A phenylalanine on a surface loop was the landmark of this site, with an arginine-bearing loop nearby and a stretch of beta strand beyond. The target was a STAS/SEC14 domain-containing protein from unclassified Betaproteobacteria, and the binder was a nanobody. Every structure and binding outcome here came from computational prediction, and none was measured in an experiment.

Target sequence: MSSAYDLVVEDGFIRVIYRGPQDFETTNNSIADAARLAKQAGVTSVLFDFTFADPKGYFAETVRHAERASALGMPLEFRIAFYSPSQFDAVDFMETVARNRGYTARAFSREEDAVKWLTGPA

Starting nanobody: QVQLVESGGGLVQAGGSLRLSCAASGSFSENSLAGWYRQAPGKQRELVAAITQSGSTNYADSVKGRFTISRDNAKNTVYLQMNSLKPGDTAVYYCNLRYIKNGRLSRYWGQGTQVTVSS

The predicted pose of the binder on its target:
Amino acid sequence: MSSAYDLVVEDGFIRVIYRGPQDFETTNNSIADAARLAKQAGVTSVLFDFTFADPKGYFAETVRHAERASALGMPLEFRIAFYSPSQFDAVDFMETVARNRGYTARAFSREEDAVKWLTGPA
Amino acid sequence: QVQLVESGGGLVQAGGSLRLSCAASGSFSENSLAGWYRQAPGKQRELVAAITQSGSTNYADSVKGRFTISRDNAKNTVYLQMNSLKPGDTAVYYCNLRYIKNGRLSRYWGQGTQVTVSS
Repeated sequence: MSSAYDLVVEDGFIRVIYRGPQDFETTNNSIADAARLAKQAGVTSVLFDFTFADPKGYFAETVRHAERASALGMPLEFRIAFYSPSQFDAVDFMETVARNRGYTARAFSREEDAVKWLTGPA
Repeated sequence: QVQLVESGGGLVQAGGSLRLSCAASGSFSENSLAGWYRQAPGKQRELVAAITQSGSTNYADSVKGRFTISRDNAKNTVYLQMNSLKPGDTAVYYCNLRYIKNGRLSRYWGQGTQVTVSS
């Protein structure tokens, strides 16, 4: 059985690639797993990649309903990019929700722009 | 190494159909993720459709209901069935394969195949 998401270590950030629709549990797990792998790799930047998944769904809802950032397992100092090559409005909504929860977050329709932002000066 | 070869492009009248194929030189792995992108003159390359190893799909809004991505893992081939074509679908169509191994991402692109939709 294929996993619900893949984690990839990039130069300077972690990429999370979603393989399809997520539920609350797998969304929570993906965020926590990304943070753990990022700490192990010595980075504080994460890219959530929605190339293969409809970004509408549980992700924004999961972040919105968390009591605090610590309940998600990702510290507020992390830089978070949301990327969809086909559905920018959905990832733009995720940016809004994440920023309302205190994260440094930005949405992108182009991968190279996301990578530049994640690996550029703070 | 994986090589990708697209075929099935051509000239078609609006309302017509085309089927694109993308044959890979190696077997698809469990971690392989495939997609079709297109680039029209003067525009940036955009995702058209994407498909996972297990067959889960994602589509650009502009093609939902008209285009269908599919894959045949035994033949190492990805397809794009394009129905109800419009002049705005005119572009070079590229096949893309992402391969994930040991937490590292590799990407392979085909050469592209031209689709031209006349009014």

Numbering runs sequentially along each chain, without an antibody scheme. The landmark was target Phe52, and the arginine was Arg19. Swaps always refer to the nanobody, and each mutant was built from and compared with the incumbent, the best design so far.

## Thr52Tyr and Arg104Phe

The Thr52Tyr, Arg104Phe mutant was predicted to bind far less tightly than the starting design. Thr52 in CDR2 had rested against target Arg19, while Arg104 in CDR3 only grazed Val8, Val9 and Asp11. No reliable complex emerged. Tyrosine may have been too bulky beside Arg19, but either swap could have been responsible.

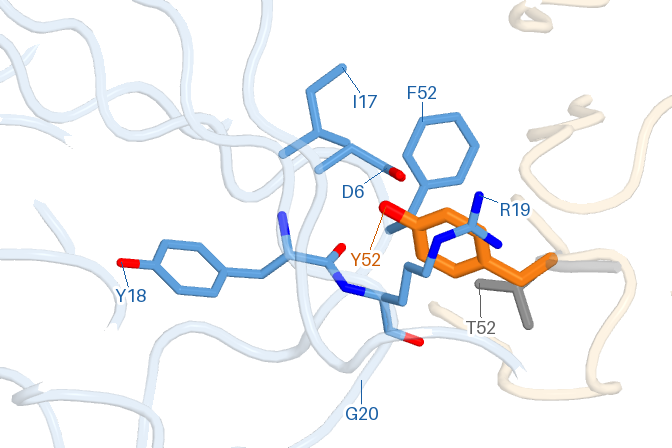
Thr52Tyr overlaid on the earlier pose near target Arg19 and Phe52, with the old side chain gray, the new one orange and target residues blue. Only one of the repeated predictions is pictured each time, with dashes for its possible hydrogen bonds; some don't hold up in repeat predictions, and the text doesn't count them.

## Leu33Asn and Leu105Ala

With Leu33Asn and Leu105Ala, predicted binding fell sharply. Leu33 in CDR1 had lain against target Arg19 and Phe52, and Leu105 in CDR3 against Val8 and Arg15. The mutant could not be placed with confidence, plausibly because a polar amide and a lone methyl group covered these surfaces poorly.

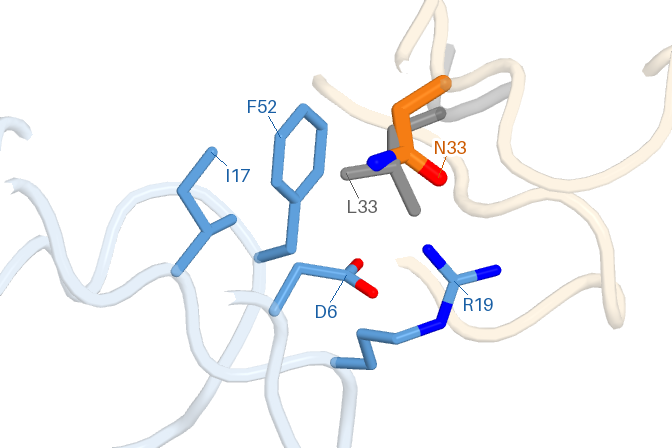
Leu33Asn with target Asp6, Ile17, Arg19 and Phe52.

## Arg98Glu and Gly103Leu

Consider Arg98Glu with Gly103Leu, both in CDR3. The pair badly hurt predicted binding. Arg98, although close to the target's like-charged Arg15, had formed a salt bridge with Asp49, hydrogen-bonded to Thr51 and leaned on Thr51 and Phe52. Gly103 had made a backbone-to-backbone hydrogen bond with target Val9. The mutant's pose was uncertain, and placing a negative charge near Asp49 was one possible cause.

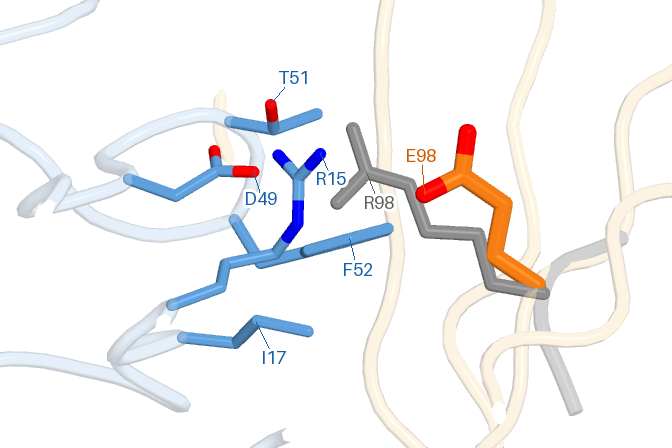
Arg98Glu overlaid on the earlier pose, with target Arg15, Asp49, Thr51 and Phe52.

## Ala34Ile and Leu105Asp

The Ala34Ile, Leu105Asp mutant was expected to bind much more weakly, and it had no dependable pose. Ala34 in CDR1 had only brushed target Phe52. Aspartate at 105 might have paired with target Arg15, but it also replaced the hydrocarbon covering Val8, which may have cost more.

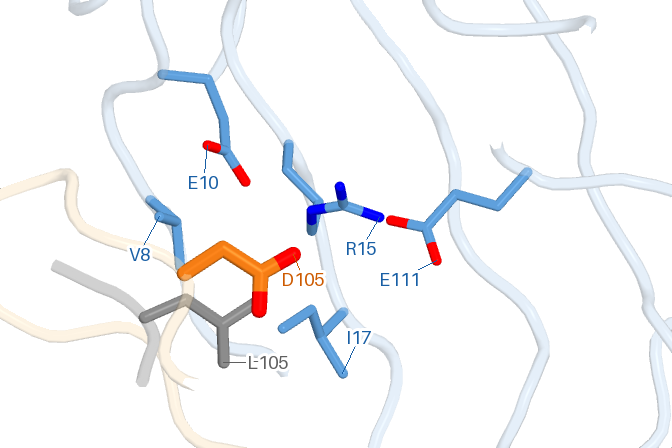
Leu105Asp overlaid on the earlier pose, with target Val8, Glu10 and Arg15.

## Gly103Leu and Leu105Met

With Gly103Leu and Leu105Met, predicted binding rose greatly. Leu103 kept the backbone hydrogen bond to target Val9 and added side-chain contact with Leu7 and Val9 on the strand and Leu37 on a helix. Met105 covered Val8 and Arg15, as leucine had, while the binder's Arg98 stopped packing against Thr51.

Covering a hydrophobic patch that glycine could not reach was an attractive explanation, although flexible methionine may also have fitted better. Both swaps were carried forward in the new incumbent. Since Gly103Leu had also appeared in an earlier loser, suspicion for that loss shifted toward Arg98Glu.

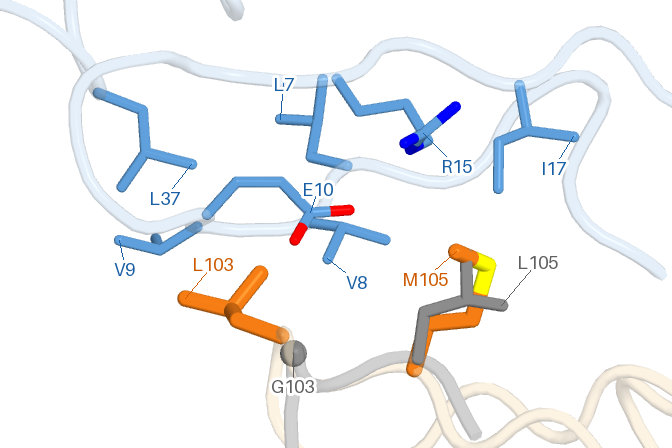
Gly103Leu and Leu105Met with target Leu7, Val8, Val9, Arg15 and Leu37.

## Leu33Gly and Ala50Gln

Take Leu33Gly with Ala50Gln. Together they hurt predicted binding, and the nanobody adopted a different pose. Gly33 held no lasting contact where leucine had met target Arg19 and Phe52. In CDR2, Ala50 had sat against target Thr51 and Phe52, whereas Gln50 touched Phe88 and hydrogen-bonded to Asp89. These new contacts apparently did not make up for the lost fit around Phe52.

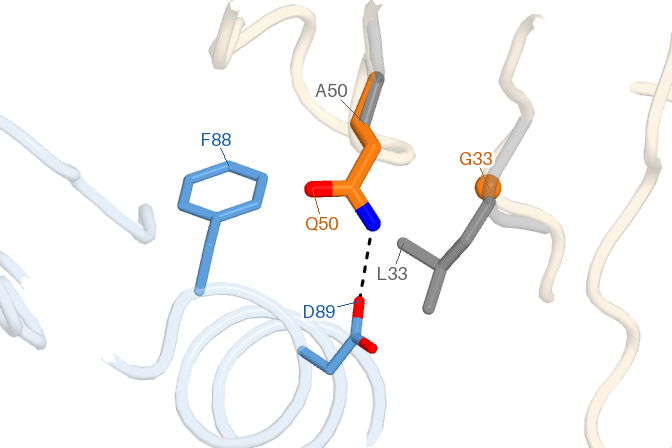
Ala50Gln and Leu33Gly, with the old binder overlaid on the new pose and target Phe88 and Asp89 drawn.

## Arg104Trp and Arg107Leu

The Arg104Trp, Arg107Leu mutant was predicted to bind far less tightly than the incumbent and yielded no trustworthy complex. Arg104 had scarcely reached target Val8, but Arg107, also in CDR3, had formed a salt bridge with Glu111. Leucine removed both that bridge and a possible repulsion from target Arg15. The bridge may have mattered more, though the large tryptophan was also a suspect.

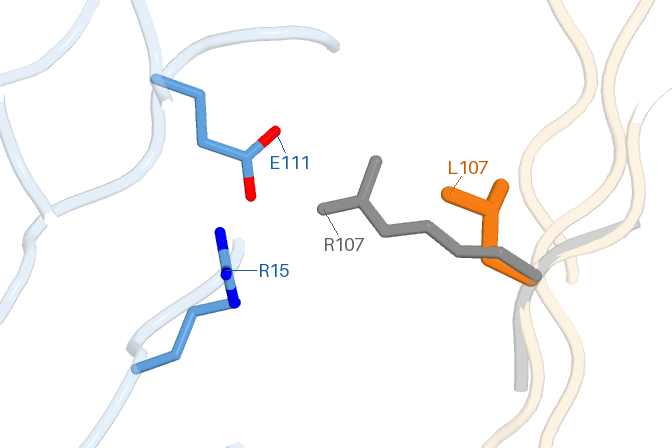
Arg107Leu overlaid on the earlier pose, with target Arg15 and Glu111.

## Tyr59Arg and Ile100Phe

With Tyr59Arg and Ile100Phe, predicted binding went down. Position 59 in CDR2 skimmed target Ser86 before and after. Phe100 in CDR3 met the same strand residues as isoleucine, namely Asp6, Val8 and Ile17, while the binder's Asn58 lost contact with target Phe52. So little changed that the contacts did not clearly explain the decline.

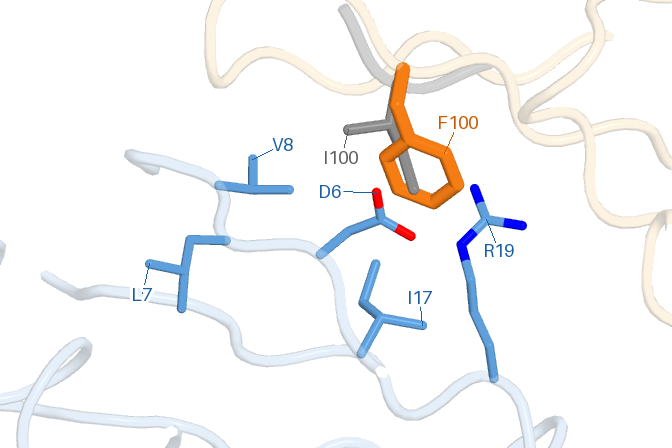
Ile100Phe with target Asp6, Val8 and Ile17.

## Leu103Phe and Met105Phe

Consider Leu103Phe with Met105Phe. They greatly weakened predicted binding and left the pose unresolved. Leu103 had fitted against target Leu7, Val9 and Leu37, and Met105 against Val8 and Arg15. Both positions stayed hydrophobic, so shape was the likelier problem: rigid rings may have kept CDR3 from lying along the strand.

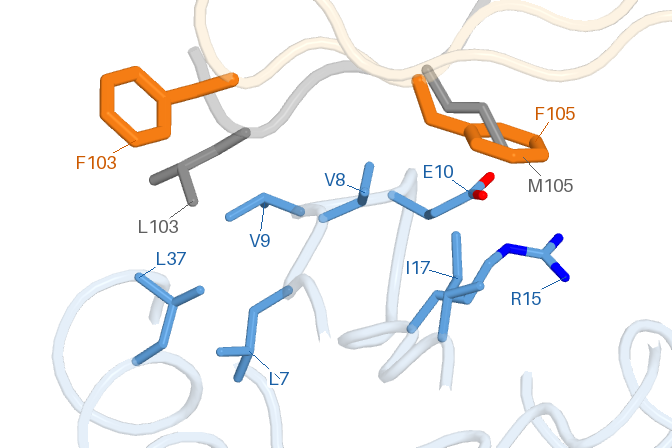
Leu103Phe and Met105Phe with target Leu7, Val8, Val9, Arg15 and Leu37.

## Ser32Arg and Leu103Asn

The Ser32Arg, Leu103Asn mutant was expected to bind about as well as the incumbent, which stayed in place. Ser32 in CDR1 had just reached target Arg19, whereas Arg32 found no stable partner, and neighbouring Asn31 lost its backbone hydrogen bond to Arg19.

Asn103 gave up leucine's hydrophobic contacts but kept the bond to target Val9 and added a hydrogen bond to the backbone of Leu7. Position 103 therefore did not seem to require hydrocarbon, since a similarly sized polar side chain could engage the strand another way.

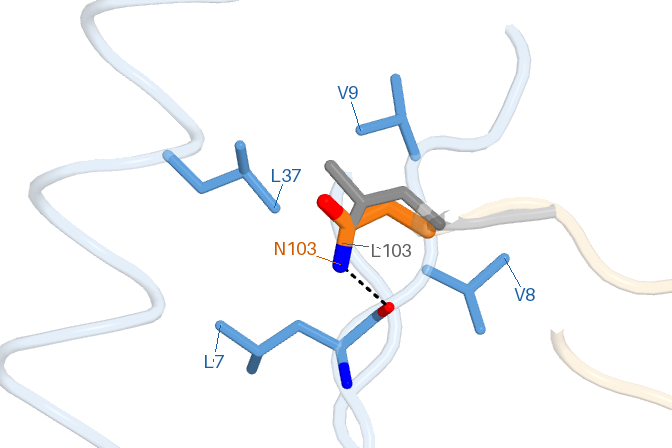
Leu103Asn with target Leu7, Val8, Val9 and Leu37.

## Ser32Leu and Arg98Tyr

With Ser32Leu and Arg98Tyr, predicted binding dropped steeply, and no convincing pose remained. Ser32 had little contact to lose. Arg98 had a salt bridge to target Asp49, which neutral tyrosine could not reproduce, along with a hydrogen bond to Thr51. That made Arg98Tyr the likelier cause.

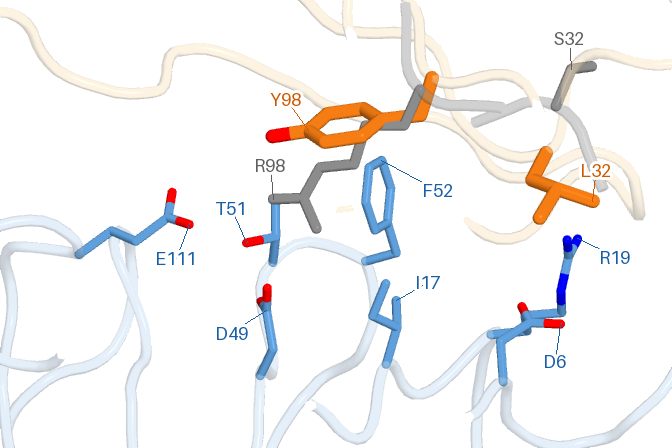
Arg98Tyr and Ser32Leu overlaid on the earlier pose, with target Arg19, Asp49, Thr51 and Phe52.

## Ile100Leu and Arg104Ser

Take Ile100Leu with Arg104Ser. They did great harm to predicted binding and changed the pose. Ile100 had covered target Asp6, Val8 and Ile17, while Leu100 kept Ile17 and met Phe52 instead. Ser104 lost even arginine's faint touch on Val8. Isoleucine's branching near the backbone may have held CDR3 in shape, or Arg104 may have mattered more than its contacts suggested.

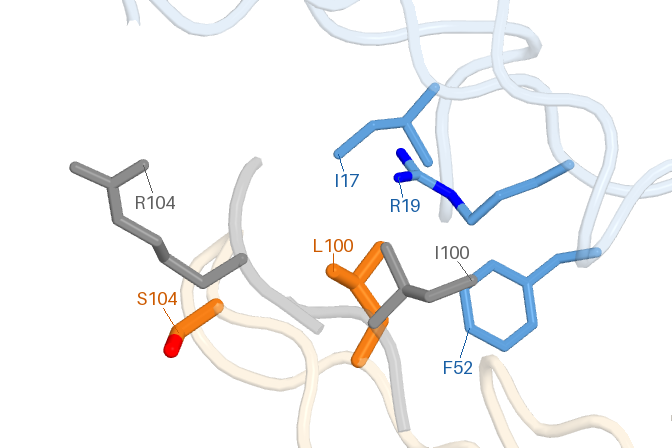
Ile100Leu and Arg104Ser, with the old binder overlaid on the new pose and target Ile17, Arg19 and Phe52 drawn.

## Arg98Tyr and Leu103Gly

The Arg98Tyr, Leu103Gly mutant was predicted to bind much less tightly than the incumbent. Tyr98 lay against target Ile17 and Phe52 but lacked the bonds to Asp49 and Thr51. Gly103 kept the backbone bond to Val9 and lost the side-chain contacts with Leu7, Val9 and Leu37. The binder's Asn58 also slipped off Phe52. Both swaps removed interactions, so both may have contributed.

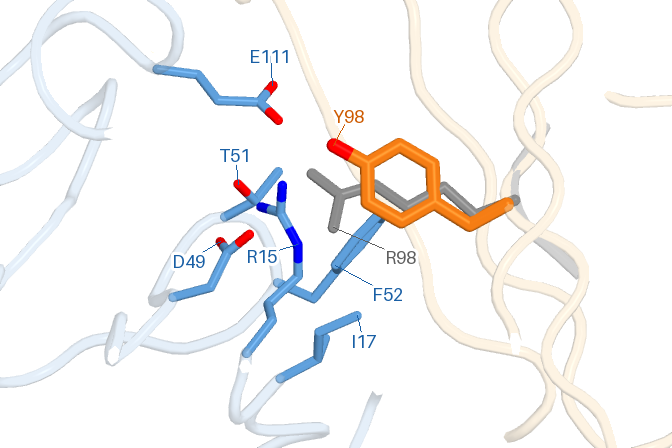
Arg98Tyr with target Ile17, Asp49, Thr51 and Phe52.

## Thr52Arg and Leu103Tyr

With Thr52Arg and Leu103Tyr, predicted binding fell a long way. Arg52 kept threonine's contacts with target Arg19 and Phe52, reached Gly20, and hydrogen-bonded to the backbones of Arg19 and Phe52. Tyr103 retained Leu7, Leu37 and the backbone bond, but no longer packed against Val9.

Elsewhere, the binder's Ala50 left target Thr51, and Asn58 lost both Phe52 and its hydrogen bond to Ser86. The larger side chains may have made their own contacts at their neighbours' expense.

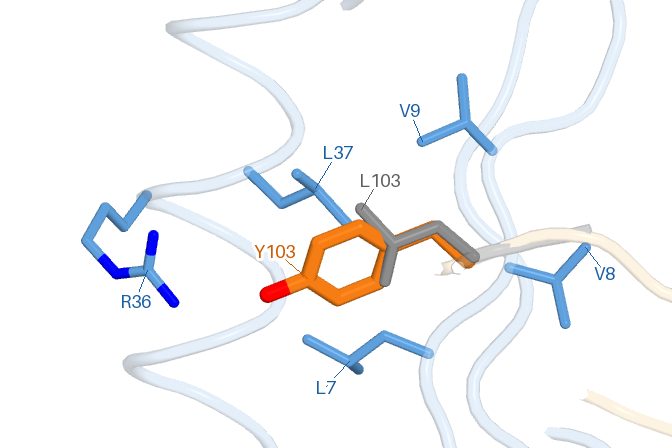
Leu103Tyr with target Leu7, Val9 and Leu37.

## Thr52Asn and Asn58Gly

Consider Thr52Asn with Asn58Gly, both in CDR2. They helped predicted binding, and this mutant became the incumbent. Asn52 stayed against target Phe52 and exchanged threonine's packing against Arg19 for a hydrogen bond to its backbone. Gly58 only grazed Thr51 and Phe52, giving up asparagine's hydrogen bonds to Ser86 and the Thr51 backbone, and its contact with Ala53.

The wider interface adjusted too. The binder's Ser56 gained a hydrogen bond to the Arg19 backbone, Asn31 switched from Arg19 to Asp6, and the backbone of framework Arg45 bonded to target Arg110. Meanwhile, binder Leu33 left Arg19 and Leu47 left Thr51. A compact amide at 52 and extra room at 58 may have let CDR2 settle better, but neither swap was tested alone.

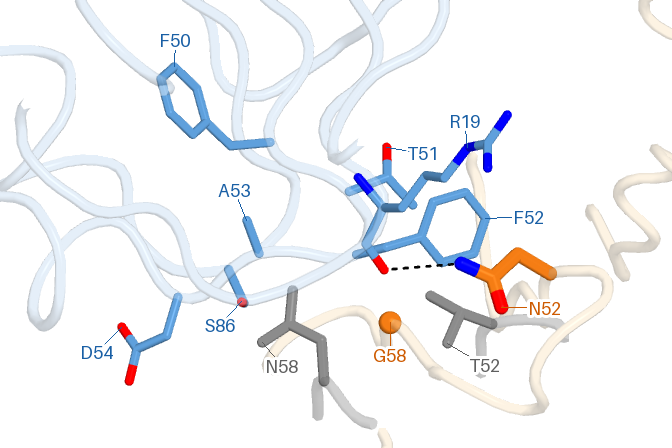
Thr52Asn and Asn58Gly with target Arg19, Thr51, Phe52, Ala53 and Ser86.

## What the target wanted

The best design overall carried Thr52Asn, Asn58Gly, Gly103Leu and Leu105Met. It had a confidently modelled interface and was predicted to bind far better than the starting nanobody.

Final nanobody: QVQLVESGGGLVQAGGSLRLSCAASGSFSENSLAGWYRQAPGKQRELVAAINQSGSTGYADSVKGRFTISRDNAKNTVYLQMNSLKPGDTAVYYCNLRYIKNLRMSRYWGQGTQVTVSS

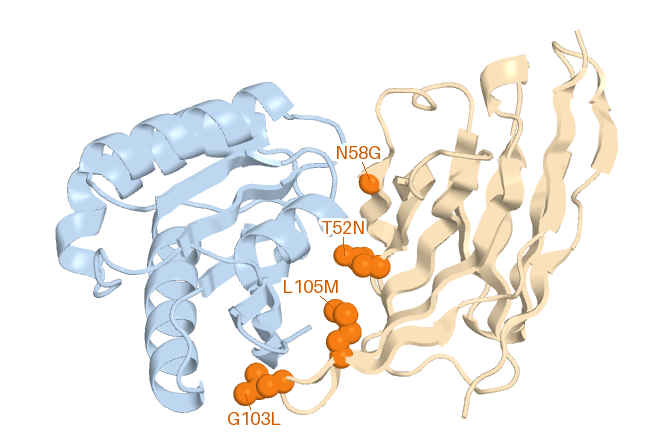
The whole final complex, with the target pale blue, the binder pale orange and side chains that differ from the start as orange spheres.

Because swaps always came in pairs, preferences at single positions remained inferences. Along the target's strand, the predictions favored a CDR3 that hydrogen-bonded to the Val9 backbone and carried medium-sized side chains. These were Ile100 over Asp6 and Val8, Met105 over Val8, and Leu103 against Leu7 and Leu37, with asparagine an apparent alternative at 103.

Around target Phe52, they favored hydrophobic Leu33, small Ala50 and compact Asn52, accompanied by Gly58, with Asn52 and Ser56 bonding to the Arg19 backbone. In the framework, Gln44 and Arg45 held target Arg110, and Leu47 rested against Pro85.

They also favored keeping the binder's Arg98 and Arg107, despite nearby target Arg15. Their acidic partners changed from Asp49 and Glu111 at the start to Glu111 and Glu10 at the end, suggesting that positive charge in this region mattered more than one exact pairing.

The changes to avoid, on this evidence, were removing those charges, shrinking the hydrophobic side chains at binder positions 33 and 105, placing a large residue at 52, and introducing aromatic rings into CDR3. Each appeared only in mutants predicted to bind less well.